The starting design is an antibody Fv directed at a carrier domain-containing protein from Opitutae, and it sits across several of the target's helices and their adjoining loops.

Target sequence, which may be one domain of the protein: MPSKQEIETLVLETVSLLAKDFEIPTLETPNSDSLLFGPEAPLDSMALVNLIADLEDATLEAFGASITLADEKAMSARTSPFKDVQSITAAIAERL

Starting design: VH: QVQLVQSGAEVKKPGSSVKVSCKASGGTLSIKEDSWVRQAPGQGLEYLGYIMASFDPIRYNQKFKGRVTITADKSTSTAYMELSSLRSEDTAVYYCAREDFDPRGKILGQYWGQGTMVTVSS VL: DVVMTQSPLSLPVTLGQPASISCRSSQSLDRGRHGGFLYWFQQRPGQSPRRLIYKVSNRDSGVPDRFSGSGSGTDFTLKISRVEAEDVGVYYCMQSVQIHRTFGQGTKLEIK

Structure prediction before any mutation:
């Protein structure tokens, strides 16, 4: 079982790579508190959908686990798990 | 499959507002994006914005900043687009469109409403 | 804004012959391993638009294989290998690299 710190490192690396590809400078060097998706956050819908795919691929490669981030729990949640780095890290940890 | 049904045609005076609805039926569990596109008579397509109601609602204001508001009501599966401070140049057919993604973010399909004619005249 | 420029704007074609539509963007639409963010739409007379191609070259479900997309960077092409009567309409390219998505002007395809 990877630690929460190991999971966060994977999230930060994945966000950084996507930000470079999508030319989103504010997310090229993200941290724990970085906002991702929401009213004033930098990802649009296409970037979010690609981030979800990238995180699931990275999780499988790094930890050998096939997870689904956008499941019924995520879609019914009052607060989006995609809001920020901390939220996504927690969502991955819950599904491992 | 998914059907999108829009509210009926409207005739409006300059300076007023219009709110167009787009009710979705059918479909499965998916990540959903609802977009709004307009087309003035004899003209091309113009993108207004979107909302991704599956996660927190996001209003995306394009070149209509301050005049366009996009919202959604999950309980009725209905998206809304409101355009304020109407001008004659806003006369157009307004379309809603939905893009579905599977839970892993793969594109599943796209659907369009029948269009809503909004006429702005004195 | 990213400006999308289509050519030709009017395209008369003989039934059964190929057709080609060009779309150029003011900025690169390439996004590394995520591909290019260029889309093609068709609007038949009196109908709502429908998407034909997503991410440069991927056909949507139900789109005939006579439609193909290609290109990279700033230059993109939609091809119809053999035009059929049902292909009459206006074709639009669209970019999705920015939050503000933009369409080309449209290309009206007509049968001679």
């Amino acid at each position: 079982m990877p630690s929460k710190q190991e999971i966060e490192t994977l999230v930060l690396e994945t966000v950084s790579l996507l930000a470079k590809d999508f030319e989103i400078p504010t997310l090229e060097t993200p941290n724990s508190d970085s906002l991702l998706f929401g009213p004033e956050a930098p990802l649009d819908s296409m970037a979010l959908v690609n981030l979800i795919a990238d995180l699931e691929d990275a999780t499988l490669e790094a930890f050998g686990a096939s997870i689904t981030l956008a499941d019924e729990k995520a879609m019914s949640a009052r607060t989006s798990p995609f809001k920020d780095v901390q939220s996504i890290t927690a969502a991955i940890a819950e599904r491992l | 499959q998914v059907q999108l049904v829009q509210s009926g045609a409207e005739v409006k005076k300059p300076g007023s507002s219009v709110k167009v609805s787009c009710k979705a039926s059918g479909g499965t569990l998916s990540i959903k994006e609802d977009s709004w596109v307009r087309q003035a008579p004899g003209q091309g397509l113009e993108y207004l914005g979107y909302i991704m109601a599956s996660f927190d609602p996001i209003r995306y204001n394009q070149k209509f900043k301050g005049r366009v508001t996009i919202t959604a009501d999950k309980s009725t599966s209905t998206a809304y687009m409101e355009l304020s401070s109407l001008r004659s140049e806003d006369t157009a057919v307004y379309y809603c469109a939905r893009e579905d993604f599977d839970p892993r973010g793969k594109i599943l399909g796209q659907y369009w409403g029948q269009g809503t004619m909004v006429t702005v005249s004195s | 804004d990213v400006v999308m420029t289509q050519s030709p704007l009017s395209l008369p074609v003989t039934l059964g012959q190929p057709a080609s539509i060009s779309c150029r963007s003011s900025q690169s639409l390439d996004r590394g391993r995520h591909g290019g963010f260029l889309y093609w739409f068709q609007q038949r007379p009196g109908q709502s638009p429908r998407r034909l191609i997503y991410k440069v070259s991927n056909r949507d479900s139900g789109v005939p294989d006579r439609f193909s997309g290609s290109g990279s960077g700033t230059d993109f092409t939609l091809k119809i290998s053999r035009v059929e009567a049902e292909d009459v309409g206006v074709y639009y390219c669209m970019q999705s690299v920015q939050i503000h998505r933009t369409f080309g002007q449209g290309t009206k395809l007509e049968i001679k």

Binder residues carry the prefix H: (heavy chain) or L: (light chain), and target residues have none. Numbering is sequential along each chain and follows no antibody scheme.

In CDR-H2, H:Phe55 lies against a hydrophobic patch formed by Phe37, Leu48, Met75 and Phe82. H:Glu33, H:Tyr50 and L:Arg101 hydrogen bond to Ser45. In CDR-H3, H:Phe101 covers Met46 and Val49, while H:Arg104 reaches Glu56. CDR-L1 presents L:Arg31, L:Arg33 and L:His34 to an acidic surface made of Asp21, Glu23 and Asp54. All structures and outcomes described here are computed predictions, with no experimental test behind them. Each round is compared with its parent, the best design up to that point.

Round 1 makes H:Glu33Ser in CDR-H1, where the glutamate hydrogen bonds to Ser45. The mutation is predicted to destabilize the complex and is not kept. Serine only grazes Ser45, probably because it is too short to hold the bond. New contacts from H:Tyr50 to Asp44 and from H:Phe55 to Ala70 do not appear to compensate.

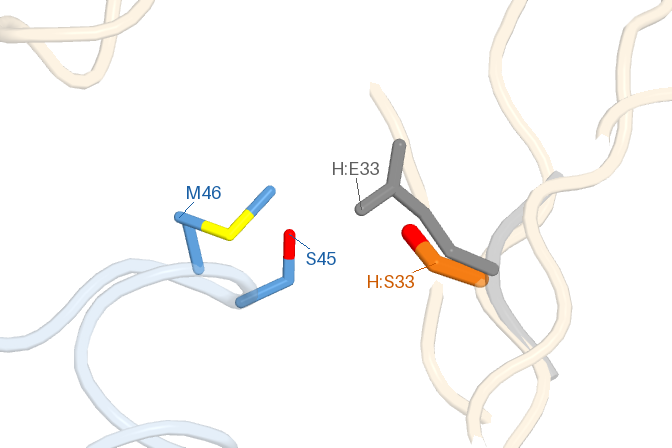
Close-up of H:Glu33Ser, with the old side chain in gray, the new one in orange, and target residues Ser45 and Met46 in blue. Only one of the repeated predictions is pictured each time, with dashes for its possible hydrogen bonds; the description keeps to bonds found in a majority of the models.

Round 2 tests L:Phe37Val, replacing a CDR-L1 ring that rests against Phe22 and Met46. The variant is about level with the parent, which stays. Valine makes no lasting contact with the target, so the ring's packing seems to contribute little.

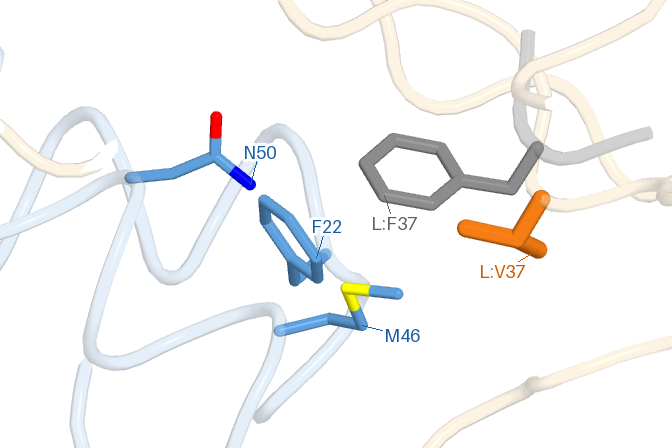
L:Phe37Val beside target residues Phe22, Met46 and Asn50.

In round 3, L:Arg31Tyr replaces a CDR-L1 arginine that lies along Asp21, Phe22 and Glu23 and forms a salt bridge with Glu23. The result is a predicted loss, and arginine is retained. Tyrosine still touches Asp21 and Phe22 but no longer engages Glu23. A neutral ring cannot replace the charge pair, which is the likely cost on this acidic surface.

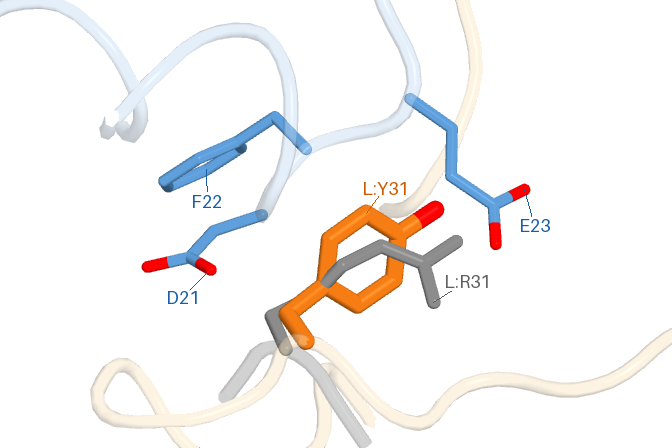
L:Arg31Tyr with Asp21, Phe22 and Glu23 of the target.

Round 4 introduces H:Arg104His in CDR-H3. The arginine lies against Glu56, forms a salt bridge with it and donates a hydrogen bond to the backbone of Ile67. The variant is far superior by the score and becomes the parent. Histidine hydrogen bonds to Glu56 and fits against both Glu56 and Thr68. The compact ring may suit this site better than a long, flexible side chain that is costly to immobilize, although the contacts alone do not explain so large a gain.

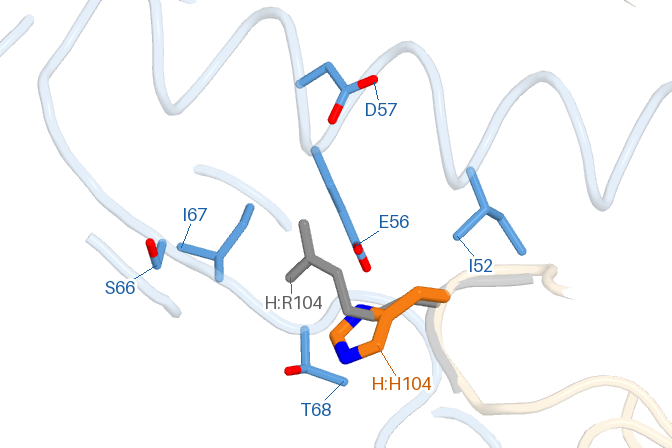
H:Arg104His among target residues including Ile52, Glu56, Ile67 and Thr68.

Round 5 makes L:Ser96Val in CDR-L3, where the serine only brushes Asp44 and Met46. This mutation is predicted to stabilize the complex and is carried forward. Valine packs against Met46, and its branched hydrocarbon probably covers the nonpolar methionine better than a small hydroxyl-bearing side chain can.

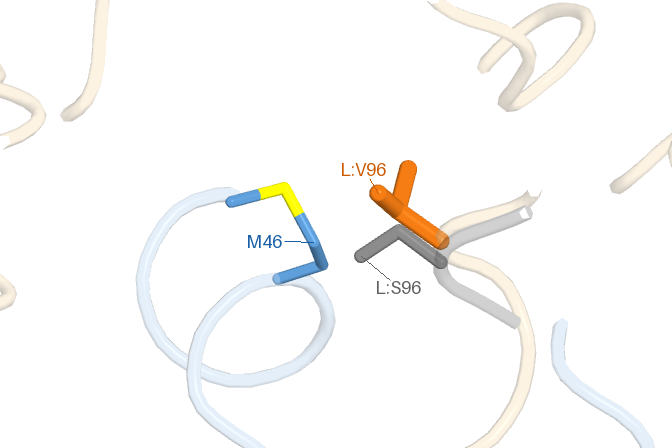
L:Ser96Val next to target residue Met46.

Round 6 combines H:Ser30Asn and H:Asp34Tyr in CDR-H1 with H:Pro57Gly in CDR-H2. In the parent, H:Ser30 lightly touches Met75, H:Asp34 has no persistent target contact, and H:Pro57 rests on Phe37 and Gly38. Together the mutations give a predicted gain, and all three enter the parent.

H:Asn30 remains at the edge of Met75, H:Tyr34 has no regular partner on the target, and H:Gly57 only skims Phe37. Elsewhere, H:Phe55 gains contact with Ala74 while H:Ile31 loses contact with Val49. Glycine may let CDR-H2 settle differently, or tyrosine may improve packing within the antibody, but no single mutation can be credited.

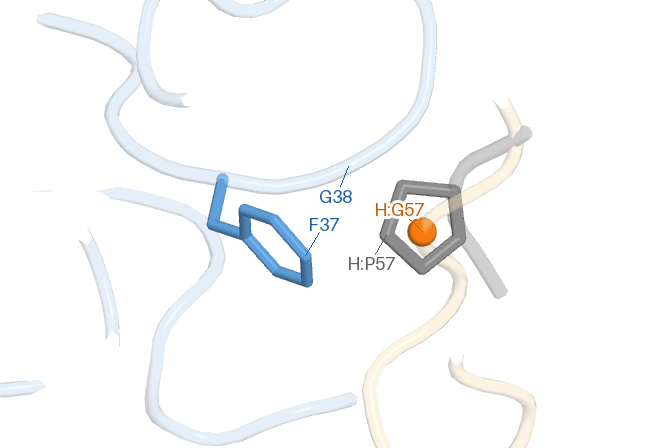
H:Pro57Gly with target residues Phe37 and Gly38.

Round 7 joins H:Phe55Leu, H:Pro103Ser and L:His34Tyr. H:Phe55 now spans Phe37, Leu48, Ala70, Ala74, Met75, Ser80 and Phe82, whereas H:Pro103 in CDR-H3 has only glancing contact with Ile52, Glu56, Thr68 and Ala70. L:His34 sits against Asp21, Phe22, Asn50 and Asp54 and hydrogen bonds to both aspartates. The score is essentially unchanged, and the set is not adopted.

Leucine keeps only Phe37, Leu48 and Phe82, and serine is as peripheral as proline. Tyrosine adds Leu18 but gives up the bond to Asp21. Meanwhile, H:Asp56 meets Ser80 and bonds to its backbone, and H:Ile58 reaches Pro39. These additions may offset the smaller footprint of leucine, though the individual effects cannot be separated.

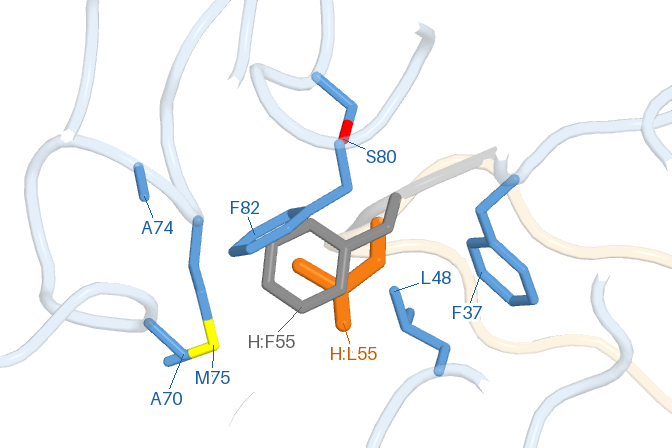
H:Phe55Leu with target residues Phe37, Leu48, Ala70, Ala74, Met75, Ser80 and Phe82.

Round 8 tests H:Ser54Asn at a CDR-H2 position that touches Met75. Neither gain nor loss is predicted, so serine stays. Asparagine keeps the contact and adds a hydrogen bond to the Met75 backbone, but the framework residue H:Lys74 loses its own bond to that backbone. The contact of H:Phe55 with Leu48 and the bond from L:His34 to Asp21 also disappear, suggesting an exchange of interactions with no net benefit.

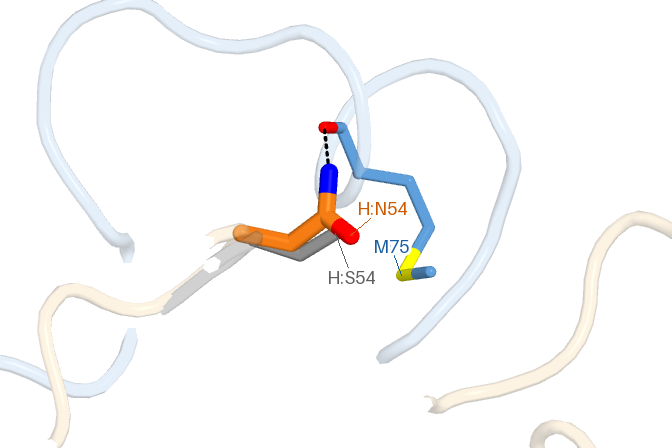
H:Ser54Asn beside Met75 of the target.

In round 9, L:Phe37Asn puts a polar amide in place of the ring that contacts Phe22 and Met46. The variant scores much like the parent and is set aside. Asparagine scarcely reaches either residue. L:Lys55 gains a hydrogen bond to Asn50, while the H:Lys74 bond to Met75, the L:Arg31 contact with Asp21 and the L:Arg101 salt bridge with Asp44 are lost. As with valine, the result implies that this position does not need an aromatic ring.

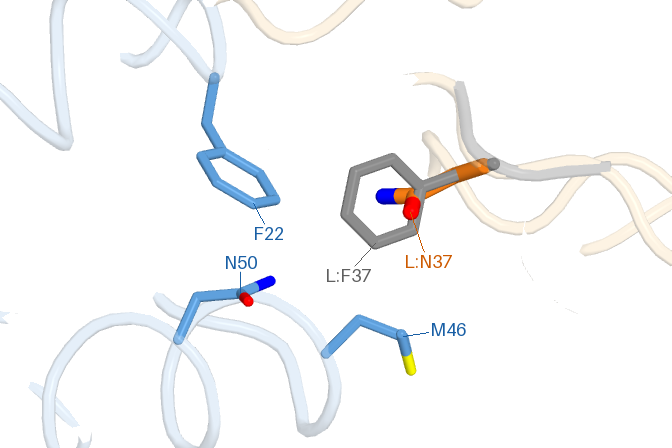
L:Phe37Asn with target residues Phe22, Met46 and Asn50.

Round 10 combines H:Glu33Ser, H:Phe55Leu and H:His104Phe. In the parent, the glutamate bonds to Ser45, the phenylalanine covers the hydrophobic patch, and the histidine bonds to Glu56 while resting on it and Thr68. The combination is predicted to destabilize the complex greatly and is discarded.

H:Ser33 has no stable target contact, and H:Leu55 retains only Phe37, Met75 and Phe82. H:Phe104 still lies on Glu56 and Thr68, but its ring cannot supply the hydrogen bond. The H:Lys74 bond to Met75 is also lost. H:Glu33Ser is unfavorable alone and probably explains part of the loss, but the shares of the other two mutations are unresolved.

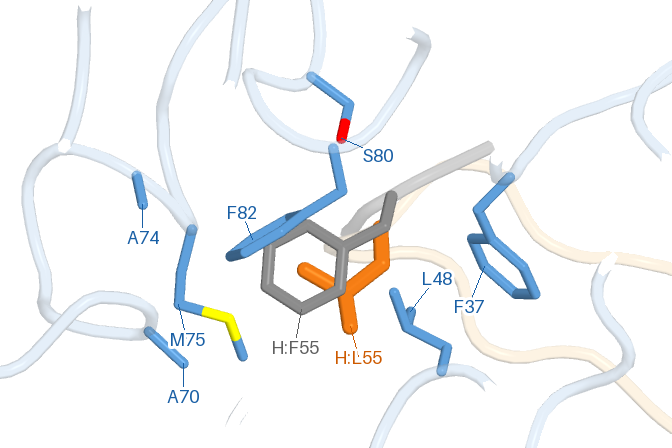
H:Phe55Leu among target residues including Phe37, Leu48, Met75 and Phe82.

Round 11 makes H:Pro103Asn, where the proline sits at the fringe of Ile52, Glu56, Thr68 and Ala70. Predicted stability is about the same, and the parent stands. Asparagine hydrogen bonds to the backbone of Ala70, H:Leu29 replaces H:Ile31 against Met75, and L:Arg101 loses its salt bridge with Asp44. The new bond may do no more than repay that loss and the cost of removing water from the amide.

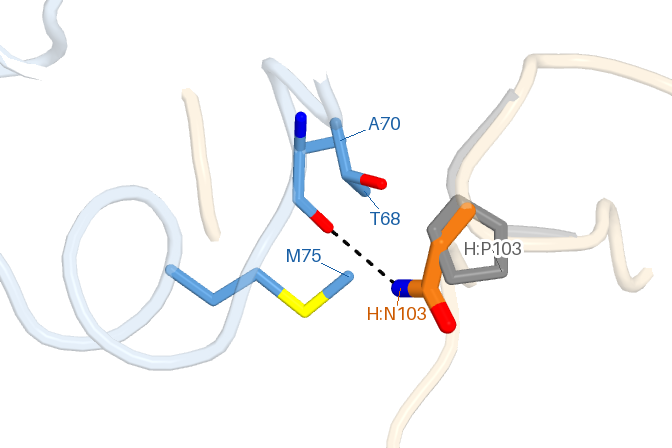
H:Pro103Asn near target residues Thr68, Ala70 and Met75.

Round 12 examines L:His34Tyr alone, replacing the histidine that bonds to Asp21 and Asp54 and also touches Phe22 and Asn50. The mutation is neutral by the score and is not kept. Tyrosine preserves the packing and the Asp54 bond and extends to Leu18. The added nonpolar contact plausibly balances the lost hydrogen bond to Asp21.

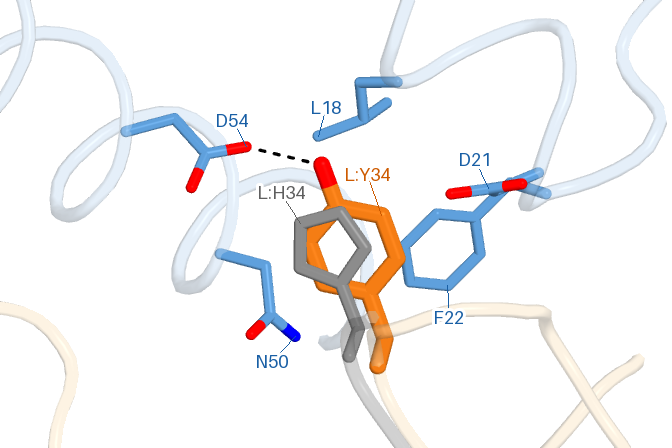
L:His34Tyr with Leu18, Asp21, Phe22, Asn50 and Asp54 of the target.

In round 13, L:Asp30Thr alters a CDR-L1 residue in faint contact with Asp21. No appreciable change is predicted, and aspartate remains. Threonine has no sustained target contact. H:Tyr50 and L:Ile99 gain contacts with Asp44, including a hydrogen bond from the tyrosine, and H:Phe55 loses Leu48. Removing a negative charge near an acidic surface can help, but this position is probably too peripheral to matter.

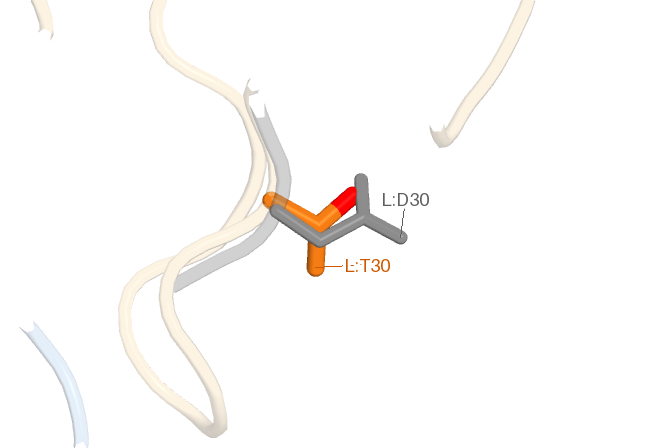
L:Asp30Thr, with no target residue near enough to be drawn.

Round 14 tests H:Tyr50Glu in CDR-H2, where the tyrosine leans on Ser45 and bonds to its backbone. The variant is comparable to the parent by the score and is not carried forward. Glutamate makes only slight contact with Ser45. Backbone bonds from H:Arg59 to Gly38 and from H:Lys74 to Met75 also vanish, as does the H:Phe55 contact with Leu48. The contacts do not explain why these losses are tolerated.

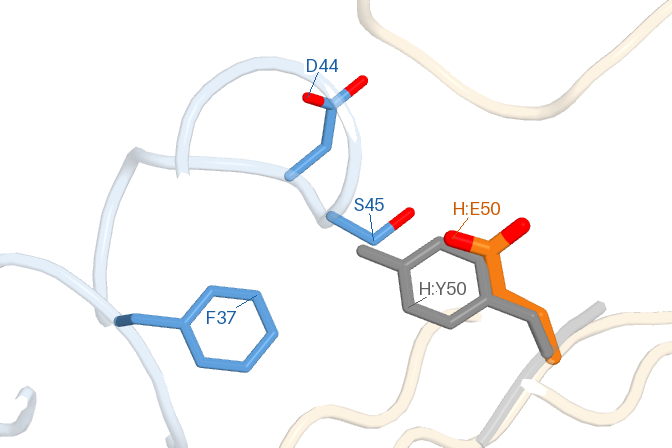
H:Tyr50Glu with target residues Phe37, Asp44 and Ser45.

Round 15 makes L:Gln98Asn, shortening a CDR-L3 side chain that just reaches Asp44. The prediction hardly moves, so the parent is retained. Asparagine touches Asp44 equally lightly, while L:Ile99 gains contact with Asp44 and H:Ile31 loses Met75. Swapping one amide for another at the rim probably changes too little to register.

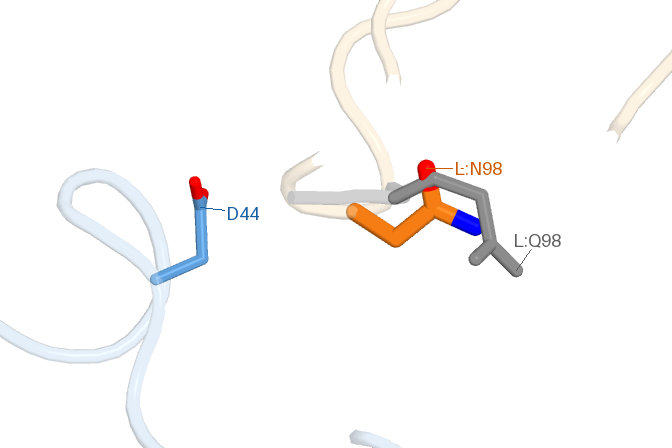
L:Gln98Asn beside target residue Asp44.

The best design overall is the product of round 6, which carries H:Ser30Asn, H:Asp34Tyr, H:Pro57Gly, H:Arg104His and L:Ser96Val. It is far superior to the starting design by the score, and its interface is predicted with confidence.

Final design: VH: QVQLVQSGAEVKKPGSSVKVSCKASGGTLNIKEYSWVRQAPGQGLEYLGYIMASFDGIRYNQKFKGRVTITADKSTSTAYMELSSLRSEDTAVYYCAREDFDPHGKILGQYWGQGTMVTVSS VL: DVVMTQSPLSLPVTLGQPASISCRSSQSLDRGRHGGFLYWFQQRPGQSPRRLIYKVSNRDSGVPDRFSGSGSGTDFTLKISRVEAEDVGVYYCMQVVQIHRTFGQGTKLEIK

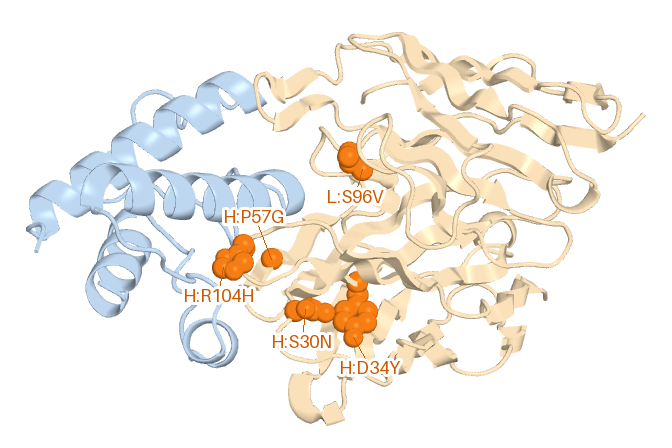
The whole final complex, with the target in pale blue, the binder in pale orange and the side chains that differ from the start as orange spheres.

Against this target, the predictions most clearly favor histidine over arginine at H:104, where a compact ring can hydrogen bond to Glu56 and rest on Thr68. They also favor a small hydrophobic side chain at L:96 against Met46, a glutamate at H:33 long enough to reach Ser45, and a positive charge at L:31 opposite Glu23. H:Asn30, H:Tyr34 and H:Gly57 are supported only as a set. H:Phe55 gives broad coverage of the patch around Phe37, Met75 and Phe82, although leucine is tolerated there in one combination. H:Phe101 on Met46 and Val49, and L:Arg33 paired with Asp21 and Asp54, also carry the modelled interface but are not varied.

The changes to avoid are shortening H:Glu33 to serine, exchanging L:Arg31 for a neutral ring and, most of all, combining H:Glu33Ser with leucine at H:55 and phenylalanine at H:104. The single substitutions tried at H:50, H:54, H:103, L:30, L:34, L:37 and L:98 make little predicted difference, even where they add a hydrogen bond to the target.